A helical minibinder against cytochrome b-c1 complex subunit 7

The starting design is a 76-residue minibinder that lays two helices across a mostly helical surface of its target, cytochrome b-c1 complex subunit 7 from Stramenopiles.

Target sequence: MIGALAKLYQRQVGKSLRQLGLRYDDALVEVAEVNKAVSWLGKEEKVARQRRLVRASDLSFKRAYLPEDIQAIQEPMNFYLDDKVEEVRKLGDERNKLTKW

Starting binder: SEELRRAEEMLNKMNRQDRMISLGIRVYRRNIREARRRGDRLEAEFYRIKLRLNRDLKENAEEPRRLMKALVEALQ

Predicted structure:
């Protein structure tokens, strides 16, 4: 049951992401914790992320999608910022505890 | 139970993602207005793309999230 619902989620959420060649974490709103997490990415990861965003912007402007064979190799469920966002939150919580007393 | 715990963990993740998407929609609507006020058409179009994507993500996640909520309720 849980596995089937997870697959449904991945299929439905992944559709729009695959069409534009994006990963889920590419779409995250650029609030402070997300911006900090992005700043911790390696140089190659930052360049790749930027290239995906530029491509998606171009496709959206043209009102087009990636060819289907290219859509098939996309990784929409790659949550490459999850661990870093969690670490940013942990560091913020520790700082708050130290300044709250 | 282990099944309830796993379903709750998945639902919690879906709920966090929904909150981030909803925040994104609000932020990008504001950013579009501000970019237009400055006459920055490229910046406004960039945020319109992100706004459209976040709306699609929210809509496409609605059914699976609702079903996961029902599963958690059934397992309690």
């Amino acid at each position: 049951m849980i596995g089937a619902l997870a697959k449904l989620y991945q299929r439905q959420v992944g559709k729009s992401l695959r069409q534009l060649g994006l990963r889920y974490d590419d779409a995250l709103v650029e609030v402070a914790e997300v911006n900090k997490a992005v700043s911790w990415l390696g140089k190659e990861e930052k360049v790749a992320r930027q290239r995906r965003l530029v491509r998606a912007s171009d496709l959206s402007f043209k009102r087009a999608y990636l060819p289907e064979d290219i859509q098939a190799i996309q990784e929409p469920m790659n949550f490459y910022l999850d661990d870093k966002v969690e670490e940013v939150r942990k560091l913020g919580d520790e700082r708050n505890k130290l300044t709250k007393w | 139970s282990e099944e309830l715990r796993r379903a709750e963990e998945m639902l919690n993740k879906m709920n966090r993602q929904d909150r981030m998407i909803s925040l994104g929609i609000r932020v990008y609507r504001r950013n579009i207005r501000e970019a237009r006020r400055r006459g920055d058409r490229l910046e406004a179009e960039f945020y319109r793309i992100k706004l459209r994507l976040n709306r699609d993500l929210k809509e496409n996640a609605e059914e699976p999230r609702r079903l996961m909520k029902a599963l958690v309720e059934a397992l309690q």

The binder's first helix runs past target Ile2, Tyr9, Tyr24 and Val29. The second returns from target Phe61 and Ser60, crosses Leu22 and Leu17, and follows the target's first helix to Leu5 and Met1. All structures and binding changes here are computed rather than measured, and reflect how a predictive model rates each variant's interface.

The first design, E45I, leaves computed binding about where it was. In the binder's second helix, both glutamate and isoleucine lie against target Phe61, so extra hydrophobicity buys nothing evident. The starting design remains the baseline.

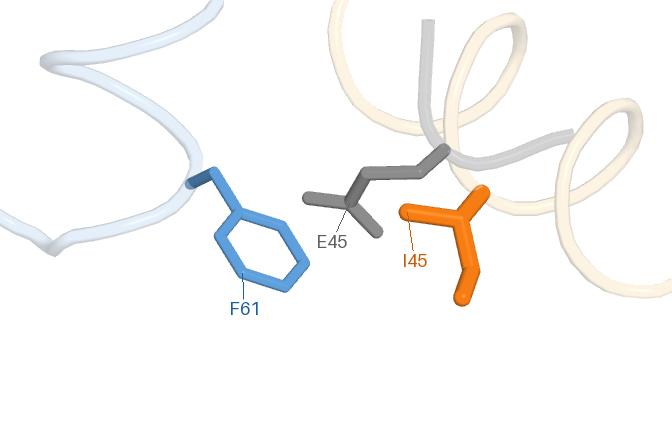
E45I beside target Phe61, with the old side chain in gray, the new one in orange and the target in blue. These views use one predicted model apiece and draw its polar contacts as dashes; the discussion ignores those that don't recur across predictions.

With P64E, predicted affinity is far lower. Binder Pro64 rests on target Leu8 and Tyr9, and glutamate keeps both while also reaching Gln12. A longer, charged side chain probably fits this largely nonpolar spot less well than the compact ring, so proline stays.

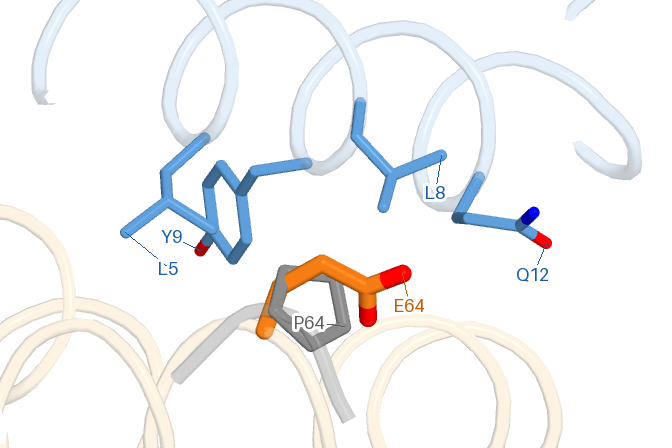
P64E with target Leu5, Leu8, Tyr9 and Gln12.

D56Y is computed to be unfavorable and is set aside. Asp56, midway along the binder's second helix, only grazes target Ser16, whereas tyrosine presses against it. That closer contact does not itself explain the loss.

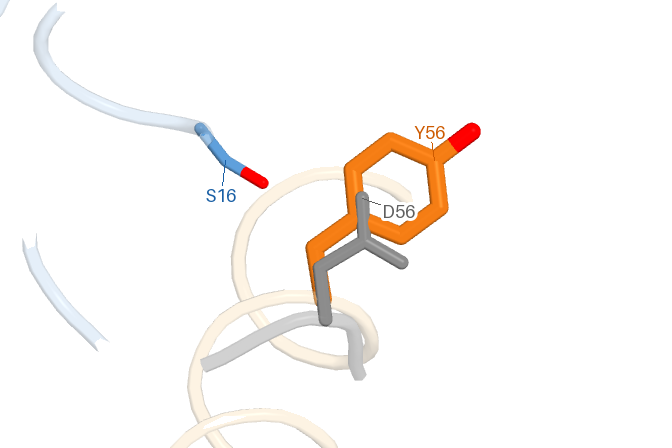
D56Y next to target Ser16.

Q17M ranks level with the baseline. In the binder's first helix, Gln17 hydrogen bonds to target Tyr9 and leans on Tyr24. Methionine trades the bond for packing against target Tyr9, Tyr24 and Phe79, apparently an even exchange, and is not adopted.

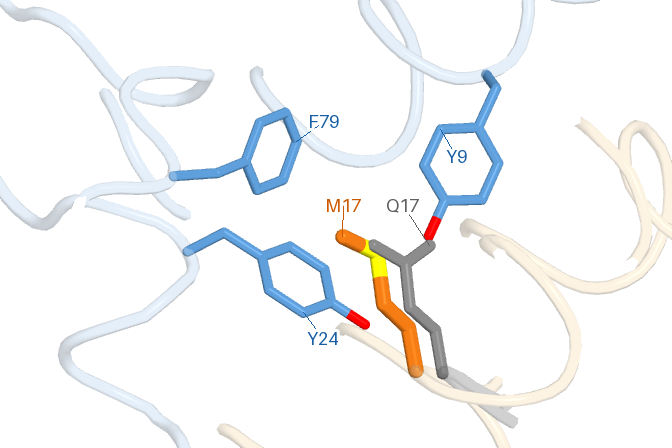
Q17M among target Tyr9, Tyr24 and Phe79.

Computed binding goes up with N60G. Binder Asn60 hydrogen bonds to target Gln12 and Ser16, while glycine retains only the backbone bond to Gln12. Glycine usually costs helix stability, but shedding the side chain may let the binder's second helix settle more comfortably against the target. This design becomes the baseline.

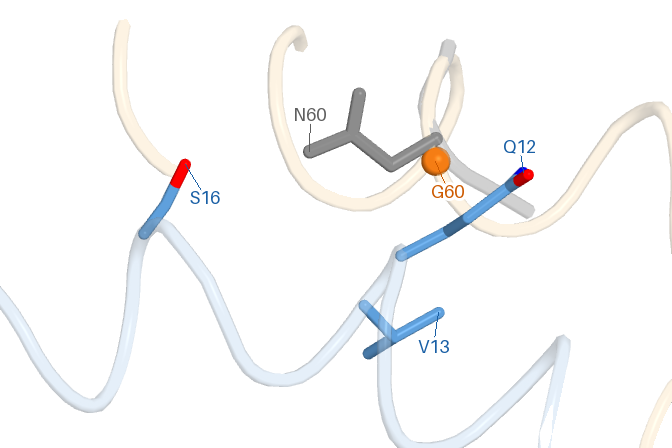
N60G facing target Gln12, Val13 and Ser16.

L71N is predicted to diminish binding sharply. Near the binder's C terminus, Leu71 nestles among target Met1, Ile2 and Leu5, whereas asparagine merely brushes Met1 and Ile2. Other contacts shift too, including loss of the salt bridge from binder Arg16 to target Asp82. A polar amide is likely a poor cover for this greasy patch, and leucine is retained.

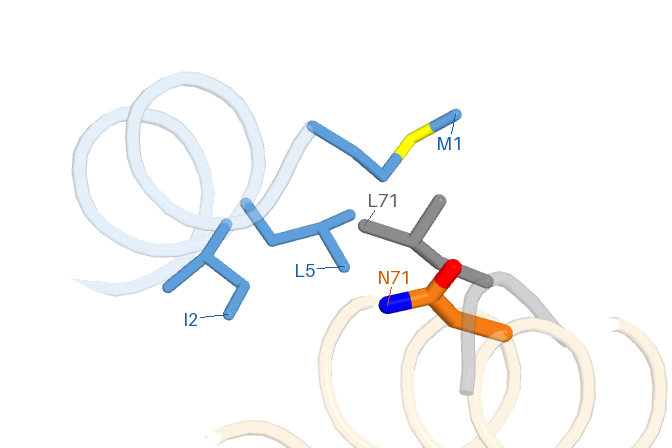
L71N with target Met1, Ile2 and Leu5.

The design pairing M20I with N54W ranks far lower. Binder position 20, in the first helix, has only glancing contacts either way. In the second helix, Asn54 skims target Ala27, while tryptophan bonds to its backbone and spreads over Ala27, Leu28 and Val29. Meanwhile binder Ile21 and Leu23 lose their hold on target Tyr24 and Val29. The indole may be displacing the first helix, but the mutations cannot be judged separately, and both are dropped.

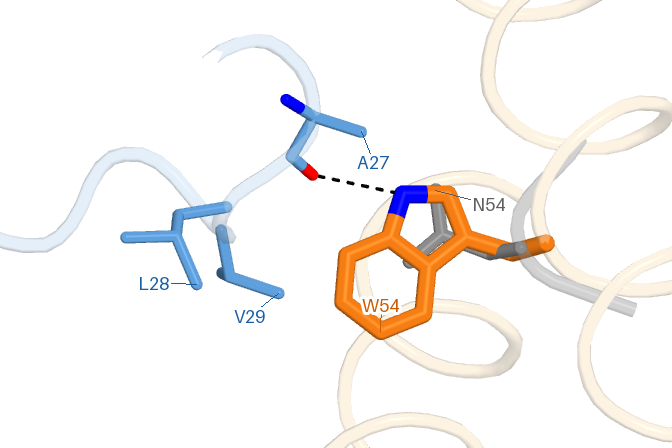
N54W against target Ala27, Leu28 and Val29.

Predicted affinity is higher with K13F. Both side chains reach from the binder's first helix to Phe79 in a target loop, where an aromatic ring is plausibly the better partner. Nearby, binder Arg16 gains a salt bridge to target Glu86, and binder Gln17 switches its hydrogen bond from target Tyr9 to Asp82. K13F joins N60G in the baseline.

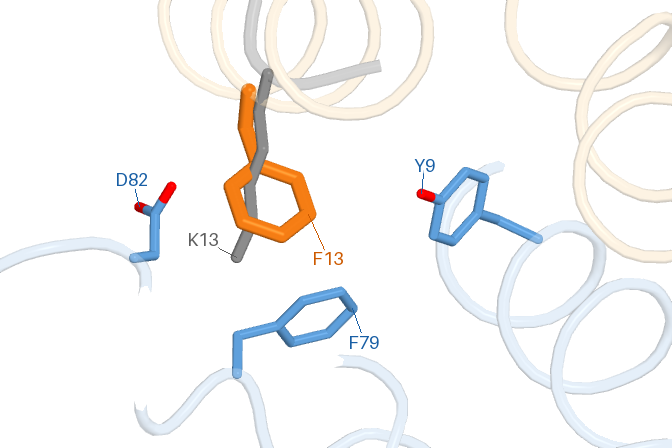
K13F with target Tyr9, Phe79 and Asp82.

E73R makes no real difference to computed binding and is not kept. Neither side chain engages the target consistently from this end of the binder's second helix, which probably explains why the charge reversal is tolerated.

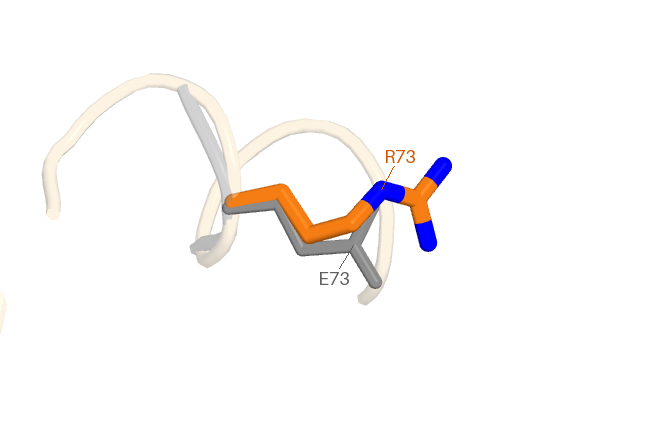
E73R, with no target residue near enough to draw.

Together, E43L and I49F are predicted to boost binding. Both lie in the binder's second helix, where position 43 makes no lasting target contact before or after. Binder Ile49 touches just target Ser60 in the baseline, while phenylalanine spans Leu22, Ala56, Ser57 and Ser60. Binder Tyr28 also gains a hydrogen bond to target Glu30. Fuller packing by the ring is the likelier cause, though a contribution from E43L cannot be excluded. Both are carried forward.

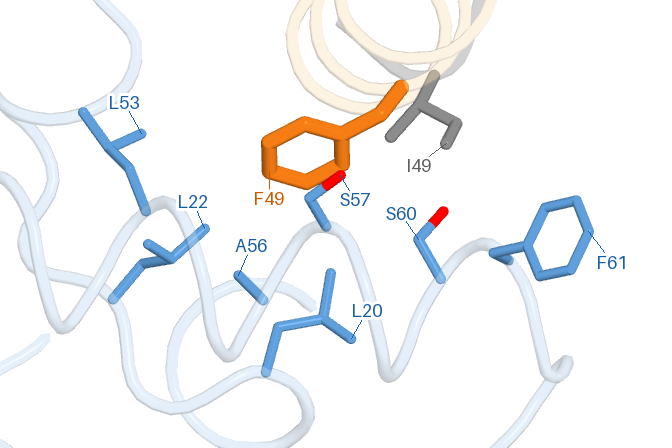
I49F amid target Leu20, Leu22, Leu53, Ala56, Ser57, Ser60 and Phe61.

Predicted affinity holds steady with M14Q. Like the methionine in the binder's first helix, glutamine lies against target Tyr9, suggesting that this contact tolerates a polar tip. The baseline is unchanged.

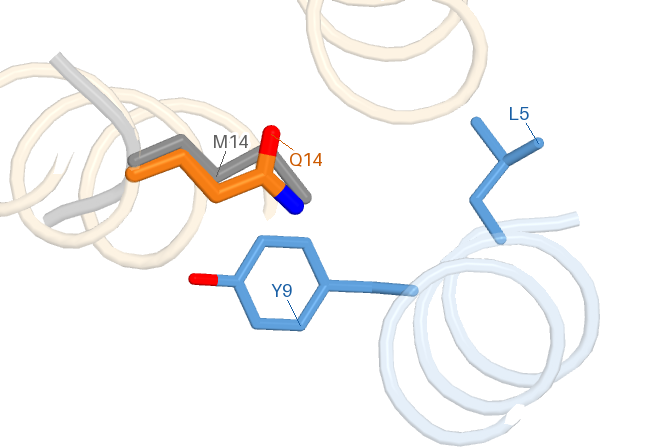
M14Q near target Leu5 and Tyr9.

A7V is computed to be neutral, so alanine stays. Either residue meets target Ile2 from early in the binder's first helix. With valine, binder Leu71 loses its own contact with that isoleucine, so the added bulk may simply redistribute the packing.

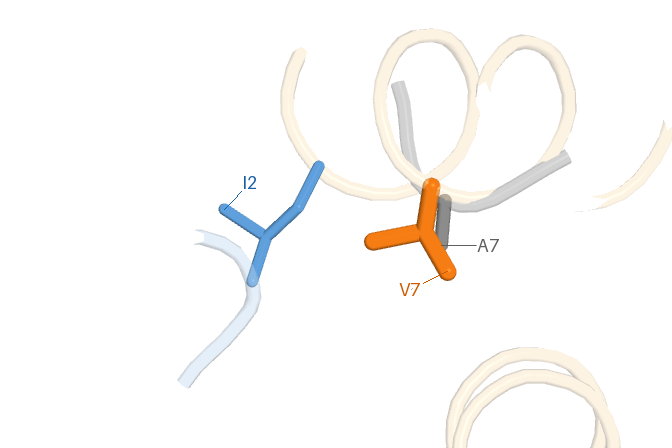
A7V beside target Ile2.

The M14I design ranks alongside the baseline and does not replace it. Isoleucine preserves the contact with target Tyr9, and binder Met10 and Leu71 pick up target Ala6 and Leu5, respectively, without evident benefit. Position 14 seems to accept branching as readily as polarity.

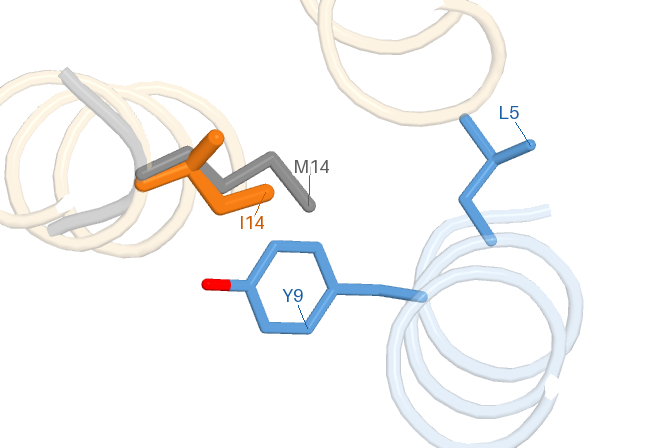
M14I near target Leu5 and Tyr9.

Computed binding goes down when I21G is combined with P64F. Glycine gives up the contact that binder Ile21 made with target Tyr24. Phenylalanine keeps proline's partners, target Leu8 and Tyr9, and extends to Gln12, which loses its hydrogen bond to the backbone of binder Gly60. Crowding at position 64 would fit the glutamate result too, but either mutation could be responsible here. Neither is kept.

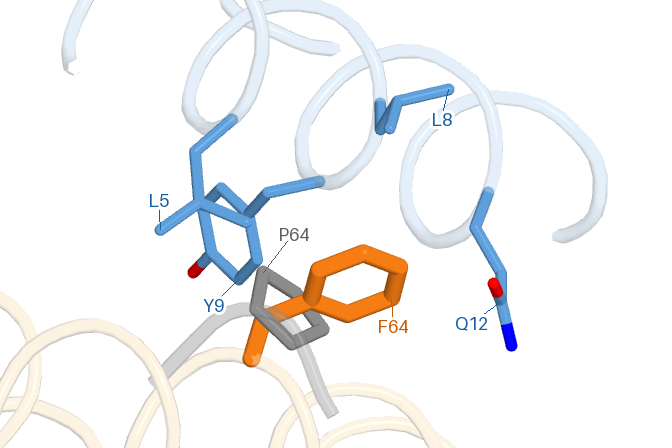
P64F with target Leu5, Leu8, Tyr9 and Gln12.

L23V with E45Q leaves predicted affinity essentially unchanged. Shortening binder Leu23 loosens its contact with Val29 in a target loop, while glutamine at binder position 45 settles on target Phe61, which the baseline's glutamate hardly reaches. The effects may cancel or may both be small, and the baseline stands.

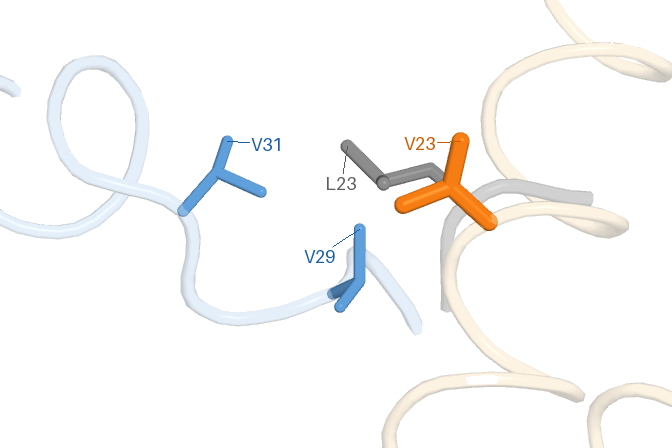
L23V beside target Val29 and Val31.

Q17N has no appreciable effect on computed binding. Binder Gln17 contacts target Tyr24 and Phe79 and hydrogen bonds to Asp82. The shorter asparagine keeps Tyr24 and bonds to target Tyr9 instead, seemingly an equivalent arrangement, so glutamine remains.

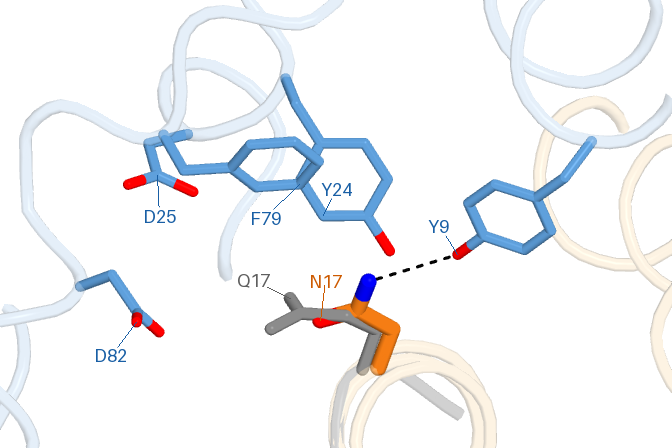
Q17N among target Tyr9, Tyr24, Asp25, Phe79 and Asp82.

The best design carries K13F, E43L, I49F and N60G. It ranks far higher than the start, and its interface is predicted with confidence.

Final binder: SEELRRAEEMLNFMNRQDRMISLGIRVYRRNIREARRRGDRLLAEFYRFKLRLNRDLKEGAEEPRRLMKALVEALQ

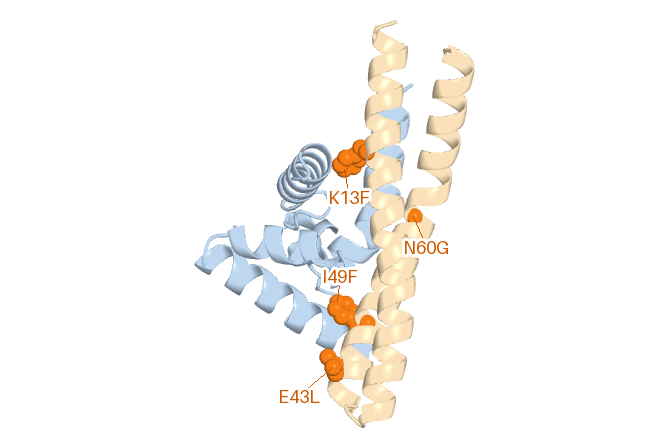
The final complex, with the target in pale blue, the binder in pale orange and the side chains that differ from the start as orange spheres.

Against this target, the predictions favor a largely nonpolar binder face, with aromatic rings at position 13, against target Phe79, and probably at 49, between target Leu22 and Ser60, although Phe49 is tested only alongside Leu43. Along the target's first helix they prefer compact residues, binder Gly60 and Pro64, followed by hydrophobic Leu71 at the target's N terminus. In the final model, binder Ile21, Leu53 and Leu57 cover the middle of the site, and binder Arg16 and Lys50 supply positive charge, the former for target Asp82 and Glu86, the latter for Glu30.

Binder positions 7, 14, 17, 45 and 73 tolerate the substitutions tried, without predicted gain. The changes to avoid are a polar residue such as asparagine at 71, glutamate at 64 and tyrosine at 56. Large rings at 54 or 64 and removal of the Ile21 side chain also look unfavorable, though that evidence comes only from paired mutations.